User: The target is a HIRAN domain-containing protein from unclassified Candidatus Arthromitus.

Target sequence: MHDIYTAIIQTGFNKSKRILNLGEEVILLKEPENNYDSEAISCVVPSVGKIGYVINNFRTLPIGCFSAGRIYDMFKVGIFAETKFIVNNISILKLNLESRNILNDIYKSSFSNLF

Starting minibinder: MSAEELFEEALERAREKYYVFYDIILRIYRKYRGEESVRELLREALEAESAYEFAKILVRLMRRVKEIS

Predicted complex (target, then binder):
Amino acid sequence: MHDIYTAIIQTGFNKSKRILNLGEEVILLKEPENNYDSEAISCVVPSVGKIGYVINNFRTLPIGCFSAGRIYDMFKVGIFAETKFIVNNISILKLNLESRNILNDIYKSSFSNLF
Amino acid sequence: MSAEELFEEALERAREKYYVFYDIILRIYRKYRGEESVRELLREALEAESAYEFAKILVRLMRRVKEIS
């Protein structure tokens, strides 16, 4: 199995700047109720919350990265990823494919508050 | 410092490190703190060194809570 890289774009104002560091873990979490993109995948930093989205636009997607649409079917609810490169408001992440099922149990529970 | 005070400090640190999971941990703590097996899993989760490791322990904790309830 080959490594899967994707990219996120940070959204929002200056107060969310400089949240990610190299090697930092994030959660990529499906947003099926997103009115603008049915393939929307949010990027959630465990210590802060949502900071942006996985890129699903051919024009902005870095070379060598999978779009949100291409990784959508690789997990059901969400997946962990590791920050490998940061360029301005775009970060390149390596998917932790081992983690593709862990959030299913959390999402289905009455104790889940990720959503 | 008492064992309860140390645990409360760990909960506050979890609020800073694992904000997205904090409400789940707090609800479990408040309702199931009397169960020894739950307290042990909570302590293990609060000592996790990554969010993925925390999530794995959280799944075990939620399964234990289902067994009790």
């Amino acid at each position: 199995m080959h490594d899967i890289y994707t990219a996120i774009i940070q959204t929002g104002f200056n107060k969310s700047k400089r949240i990610l560091n190299l090697g930092e873990e994030v959660i990529l979490l499906k947003e099926p109720e997103n009115n603008y993109d049915s393939e929307a995948i949010s990027c959630v930093v465990p210590s802060v919350g949502k900071i942006g989205y996985v890129i699903n636009n051919f024009r902005t997607l870095p070379i060598g990265c999978f779009s949100a649409g291409r990784i959508y079917d690789m997990f059901k609810v969400g997946i962990f990823a590791e920050t490998k490169f940061i360029v301005n408001n775009i970060s390149i992440l390596k998917l932790n494919l081992e983690s593709r099922n862990i959030l299913n149990d959390i999402y289905k529970s009455s104790f889940s508050n990720l959503f | 410092m008492s064992a309860e005070e140390l645990f409360e400090e760990a909960l506050e640190r979890a609020r800073e490190k694992y904000y997205v999971f904090y409400d789940i941990i707090l609800r479990i703590y408040r309702k199931y703190r009397g169960e020894e097996s739950v307290r042990e899993l909570l302590r293990e989760a609060l000592e996790a060194e990554s969010a993925y490791e925390f999530a794995k322990i959280l799944v075990r904790l939620m399964r234990r809570v289902k067994e009790i309830s």

Reply: All structures and binding outcomes here are predictions, with no laboratory measurements behind them.

User: How does K56->W, in the binder's fourth helix, fare?

Reply: It comes out about level with the starting design in the prediction, so K56 stays. Lysine and tryptophan both rest against the target's I102, and the binder's M62 gains a contact with target F111. The large ring finds no new partner of its own, which may be why it adds nothing.

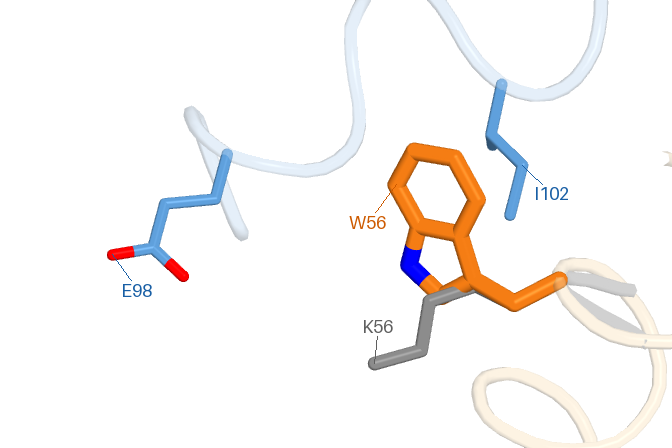
K56->W is shown with the old side chain in gray, the new one in orange, and target E98 and I102 in blue. The close-ups each come from a single predicted structure, whose polar contacts are dashed; the discussion ignores those that don't recur across predictions.

User: What about reversing a charge in the first helix with K17->E?

Reply: The prediction is essentially unchanged, and the mutation is not kept. Either residue forms a hydrogen bond with target S47 that runs from backbone to backbone, so the side chain probably matters little. Elsewhere, the binder's V59 and R63 lose contact with target D105.

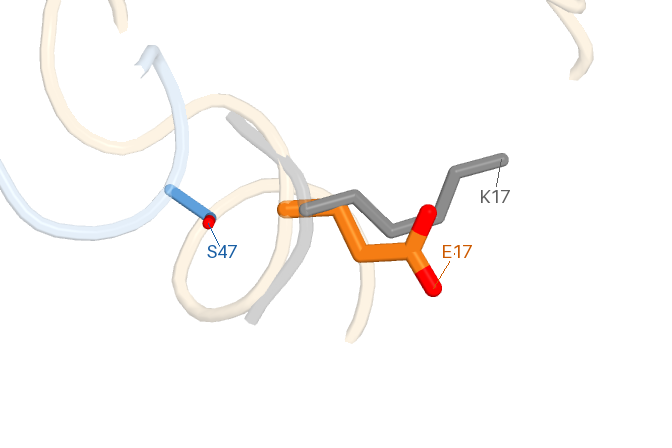
K17->E appears beside target S47.

User: What does V59->P do in the fourth helix?

Reply: That design comes out behind the start in the prediction. Valine nestles among target I102, D105 and I106, whereas proline only grazes I102, and the salt bridge from binder R63 to target D105 disappears. Proline also lacks the backbone hydrogen that helical bonding requires, so it may distort the helix.

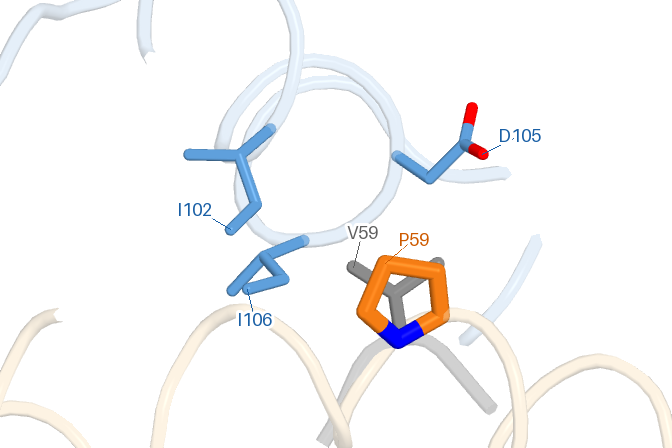
V59->P is drawn with target I102, D105 and I106.

User: And F21->P, in the second helix?

Reply: It also falls behind the start in the prediction. The phenylalanine ring lies against the target's hydrophobic I27 and L103, while proline makes no lasting contact. The binder shifts, and its K17 and Y19 lose their backbone hydrogen bonds to target S47 and P46. The ring plausibly helps hold this region in place, though proline's effect on the helix could contribute too.

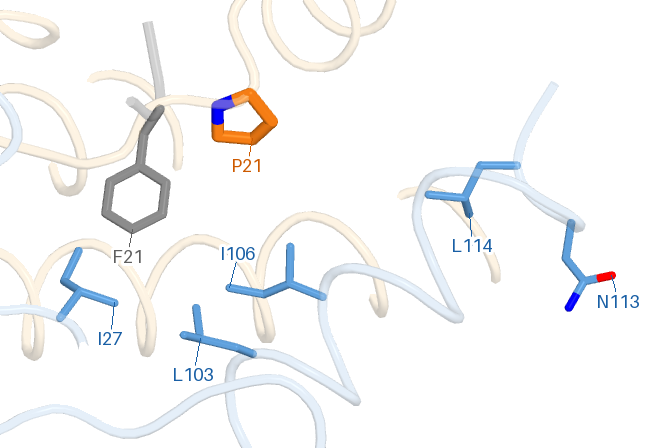
F21->P is shown with target I27, L103, I106, N113 and L114.

User: How does M62->R in the fourth helix compare?

Reply: It roughly ties with the start in the prediction and is set aside. Methionine touches target I106 and S109. Arginine lies against target I106 and F111, and hydrogen bonds to S110 and the backbone of D105 and I106, while the binder's R63 loses its salt bridge. The new bonds may only repay the cost of taking a charged group out of water.

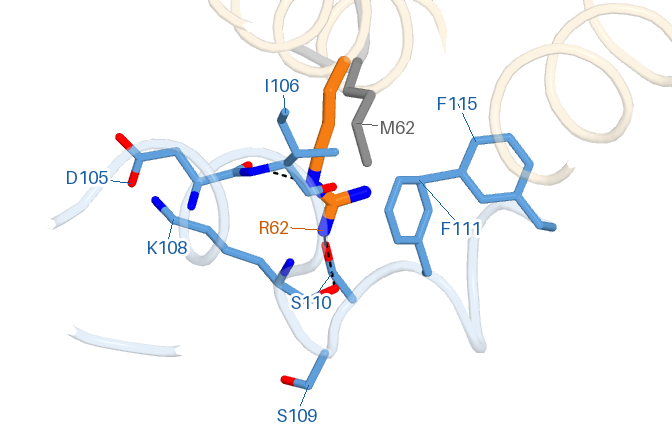
M62->R appears among target residues including D105, I106, S109, S110 and F111.

User: What happens with V20->L in the second helix?

Reply: The design comes out neither ahead nor behind in the prediction, so V20 remains. Valine contacts target V44 and P46 and shares a backbone hydrogen bond with P46. The longer leucine reaches target I27 and L29 instead. The binder's K17 and Y19 let go of target S47, and target P46 gains a contact with binder Y19 but loses one with A51. It looks like an even trade.

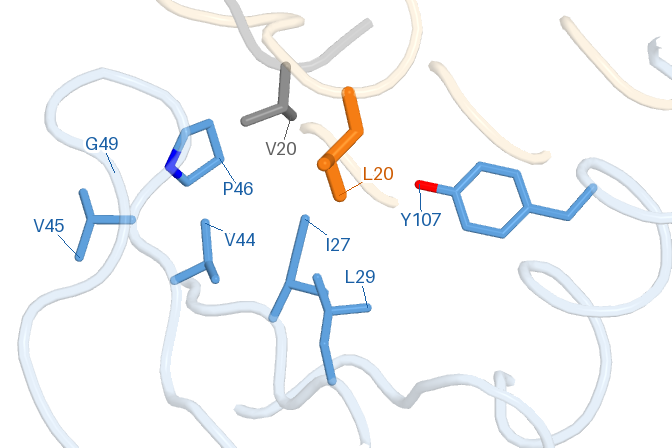
V20->L is drawn with target residues including I27, L29, V44 and P46.

User: What about A51->M, in the fourth helix?

Reply: The prediction puts it behind the start. Alanine sits against target P46, and its backbone hydrogen bonds to target E25. Methionine keeps both and spreads over target E25, V26, I27 and F80, while binder V20 and Y52 pick up target I27 and E98, respectively. However, binder K17 loses its bond to target S47, and V20 loses its hold on target P46. The extra bulk may pry the binder off that loop.

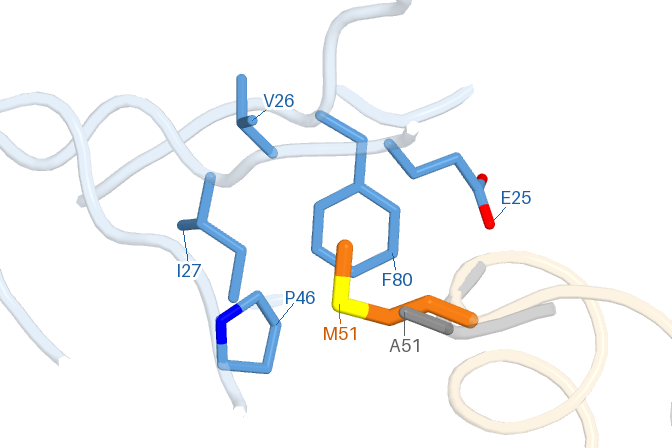
A51->M is shown with target E25, V26, I27, P46 and F80.

User: How does L58->E, further along that helix, turn out?

Reply: It lands behind the start in the prediction. Leucine makes a hydrophobic contact with target I106, which glutamate hardly reaches. A charged carboxylate is probably a poor match for that nonpolar side chain.

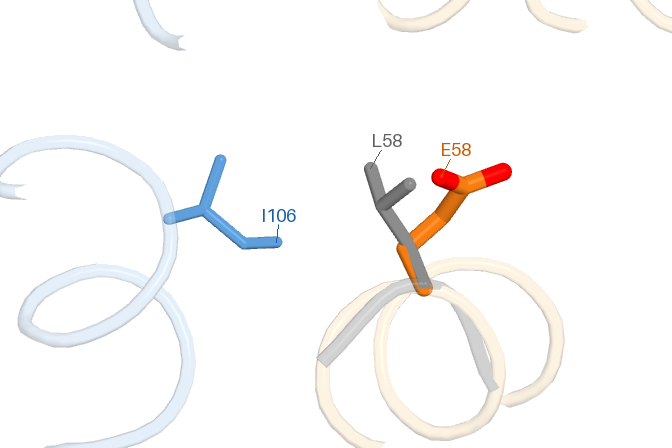
L58->E appears beside target I106.

User: What does A51->K do?

Reply: This design comes out far behind the start in the prediction. Alanine engages target E25 and P46, but with lysine the binder cannot be placed reliably, so there are no new contacts to interpret. Taken with methionine, the result suggests that a long side chain fits badly here, even one whose charge complements target E25.

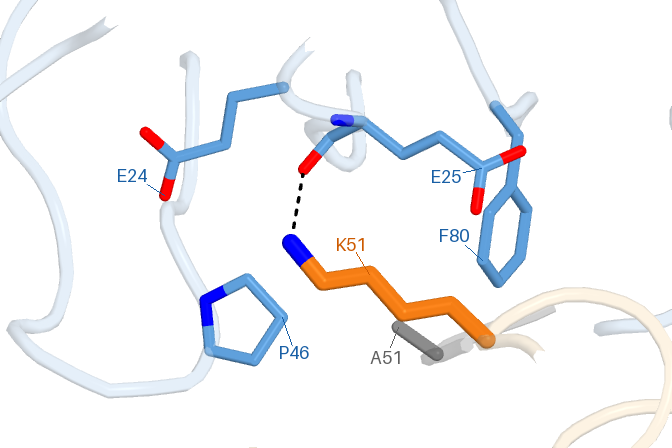
A51->K is drawn with target E24, E25, P46 and F80.

User: And R63->I, in the fourth helix?

Reply: It stays about even with the start in the prediction and is not carried forward. Arginine forms a salt bridge with target D105, while isoleucine has no consistent partner. The bridge therefore seems to contribute little, as is common for charge pairs that compete with water.

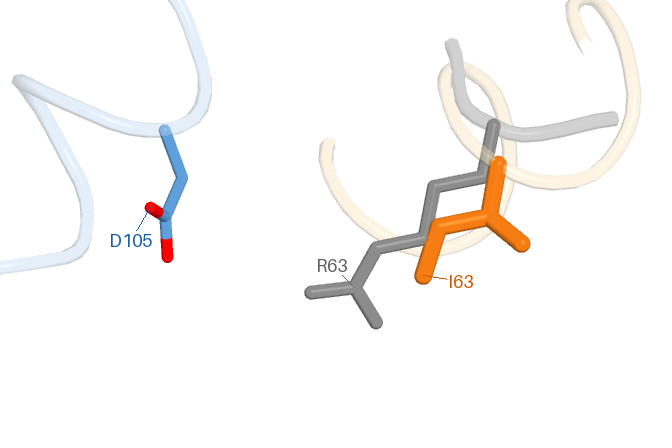
R63->I is shown beside target D105.

User: How does M62->L fare?

Reply: It comes out ahead in the prediction and becomes the best design so far. Leucine touches target I106 and S109 just as methionine does, and binder V59 and R63 lose contact with target D105, so the contacts do not explain the gain. One possibility is that leucine offers a similar hydrophobic surface with less flexibility to give up on binding.

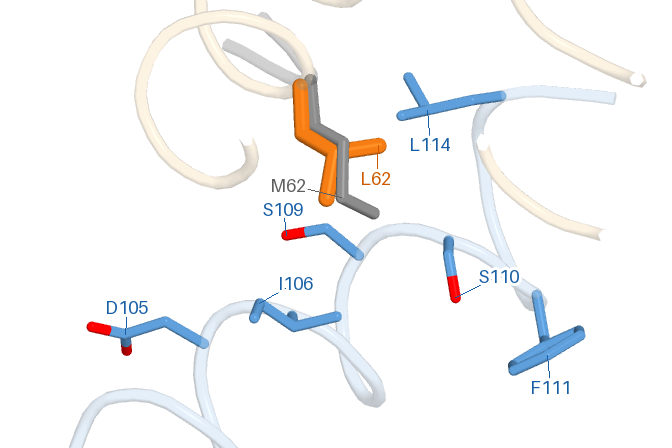
M62->L appears with target D105, I106, S109, S110, F111 and L114.

User: With M62->L carried forward, what does K56->L do?

Reply: The prediction leaves it level with the best design so far, so lysine stays. Leucine keeps the contact with target I102, and binder K31 gains a hydrogen bond to the backbone of target L114. Since lysine, tryptophan and leucine fare alike, the carbon chain of lysine may already supply all that this contact needs.

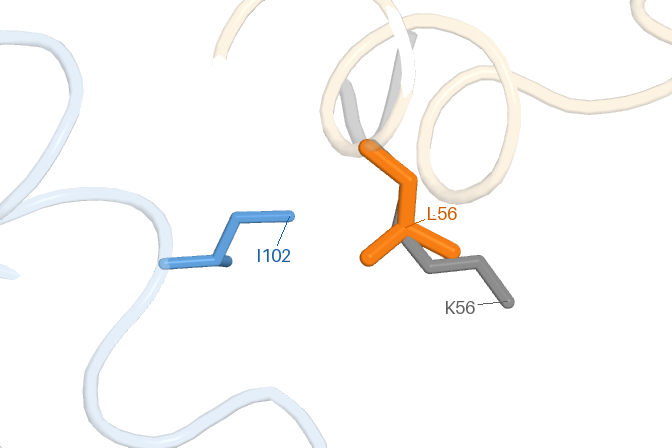
K56->L is drawn beside target I102.

User: What about Y52->D, in the fourth helix?

Reply: It drops far behind the best design so far in the prediction. Tyrosine lies against target F80, S99 and I102, and its backbone hydrogen bonds to target E25. With aspartate, no dependable binding arrangement emerges. Likely reasons are the loss of hydrophobic cover for target F80 and a negative charge placed near target E25.

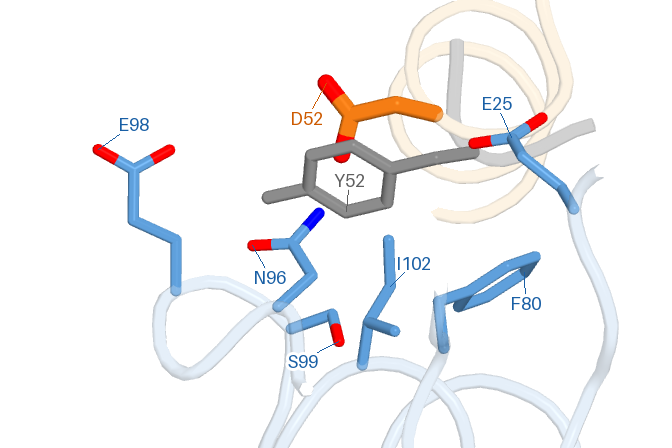
Y52->D is laid onto the earlier design's pose, with target E25, F80, N96, E98, S99 and I102.

User: And Y52->L at the same position?

Reply: Leucine comes out ahead in the prediction and joins M62->L in the best design so far. It keeps the backbone bond to target E25 and the contact with F80, but gives up S99 and I102. Binder A55 and V59 also leave target I102. In the binder's second helix, I24 trades target S110 for F111, R27 also reaches F111, and K31 bonds to the backbone of target L114. A smaller side chain that is still hydrophobic may let the binder settle more favorably.

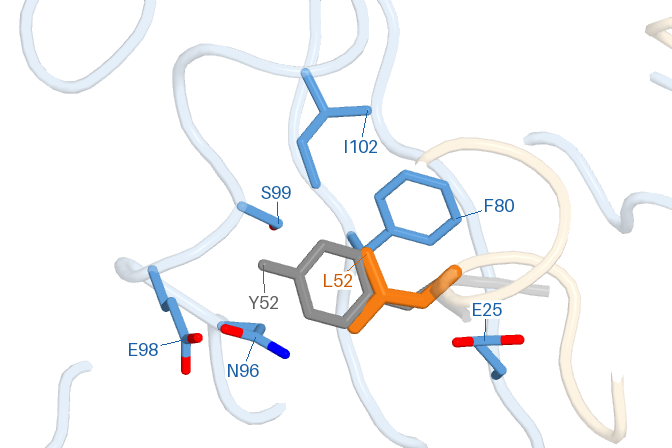
Y52->L is shown with target E25, F80, N96, E98, S99 and I102.

User: On that design, how does A51->H do?

Reply: In the prediction it comes out behind the best design so far. Histidine preserves alanine's backbone bond to target E25 and its contact with P46. Further away, binder I24 and R27 leave target F111 for S110 and L114, respectively, and binder I28 also meets L114, while K31 loses its hydrogen bond there. With methionine, lysine and histidine all trailing alanine, this position appears to need a small residue.

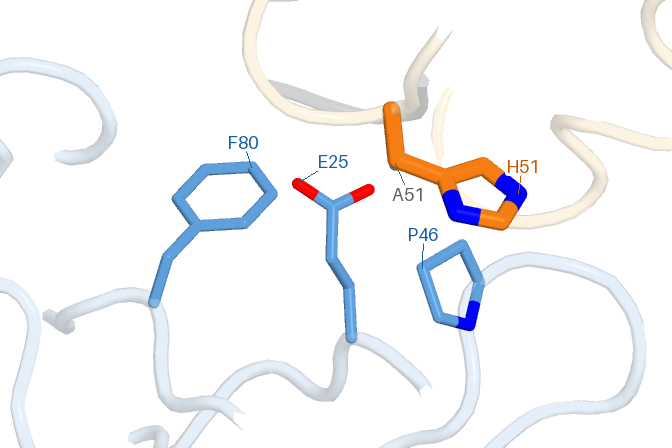
A51->H appears with target E25, P46 and F80.

User: What happens with S50->L, in the loop before the fourth helix?

Reply: It ends up behind the best design so far in the prediction. Serine and leucine each only brush target E25, so the local contacts offer no explanation. Elsewhere, binder I24 and R27 lose target F111, and binder K31 loses target F115. Serine often stabilizes the start of a helix, and leucine might remove that support.

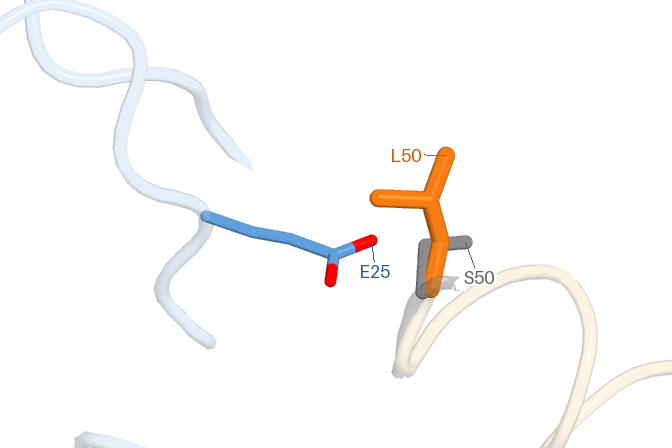
S50->L is drawn beside target E25.

User: How about R27->K, in the second helix?

Reply: It is roughly on a par with the best design so far in the prediction, and R27 is retained. Arginine lies against target F111 and F115, while lysine keeps only F115, and binder I24 also loses F111. These particular contacts with target F111 seem dispensable.

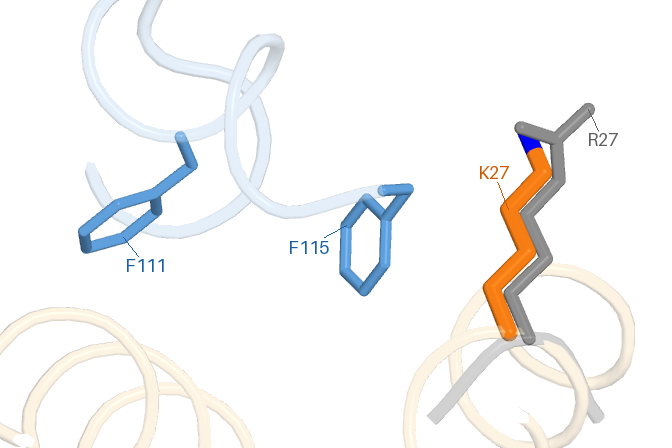
R27->K is shown with target F111 and F115.

User: What does Y32->F, in the same helix, do?

Reply: The design comes out ahead of the best design so far in the prediction, and the mutation is kept. Tyrosine hydrogen bonds to the backbone of target L114 and touches F115, whereas phenylalanine, lacking the hydroxyl, has no persistent target contact. Binder I24 gains target I106, and binder V65 loses target L114. The contacts do not readily explain the gain, though releasing the hydrogen bond might let the helix sit better.

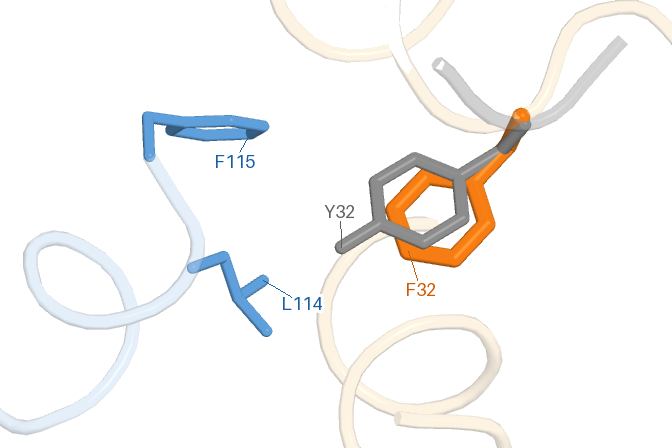
Y32->F appears with target L114 and F115.

User: Which design is best overall?

Reply: The one carrying M62->L, Y52->L and Y32->F. It comes out far ahead of the start in the prediction, and its interface is modelled with confidence.

Final sequence: MSAEELFEEALERAREKYYVFYDIILRIYRKFRGEESVRELLREALEAESALEFAKILVRLLRRVKEIS

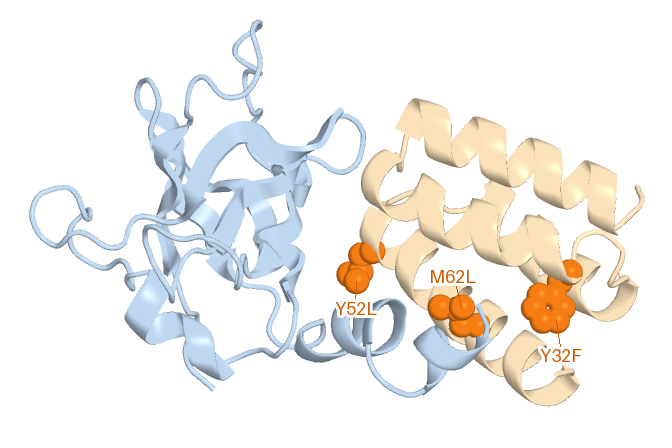
The final complex shows the target in pale blue and the binder in pale orange, with the side chains that differ from the start as orange spheres.

User: What does this target want from a binder?

Reply: The predictions favor hydrophobic side chains along the binder's second and fourth helices. Binder F21, I24, L58, V59 and L62 gather around target I106, with F21 also reaching target L103 and Y107, while binder L52 and A55 cover target F80. Leucine is the preferred residue among those tried at binder positions 52 and 62, and phenylalanine is preferred to tyrosine at 32, despite making no lasting contact.

Backbone hydrogen bonds appear to position this surface: binder K17, Y19 and V20 pair with the target's loop at P46 and S47, and binder A51 and L52 bond to target E25. Here the predictions favor keeping the binder's small S50 and A51. At the other end, binder R27, I28, K31 and K66 meet target L114 and F115.

Binder positions 17, 20, 27, 56 and 63 tolerate the mutations tried without benefiting, and extra contacts alone do not ensure better predicted binding. The predictions favor avoiding proline at binder positions 21 and 59, negative charge at 52 and 58, and bulky side chains at 50 and 51.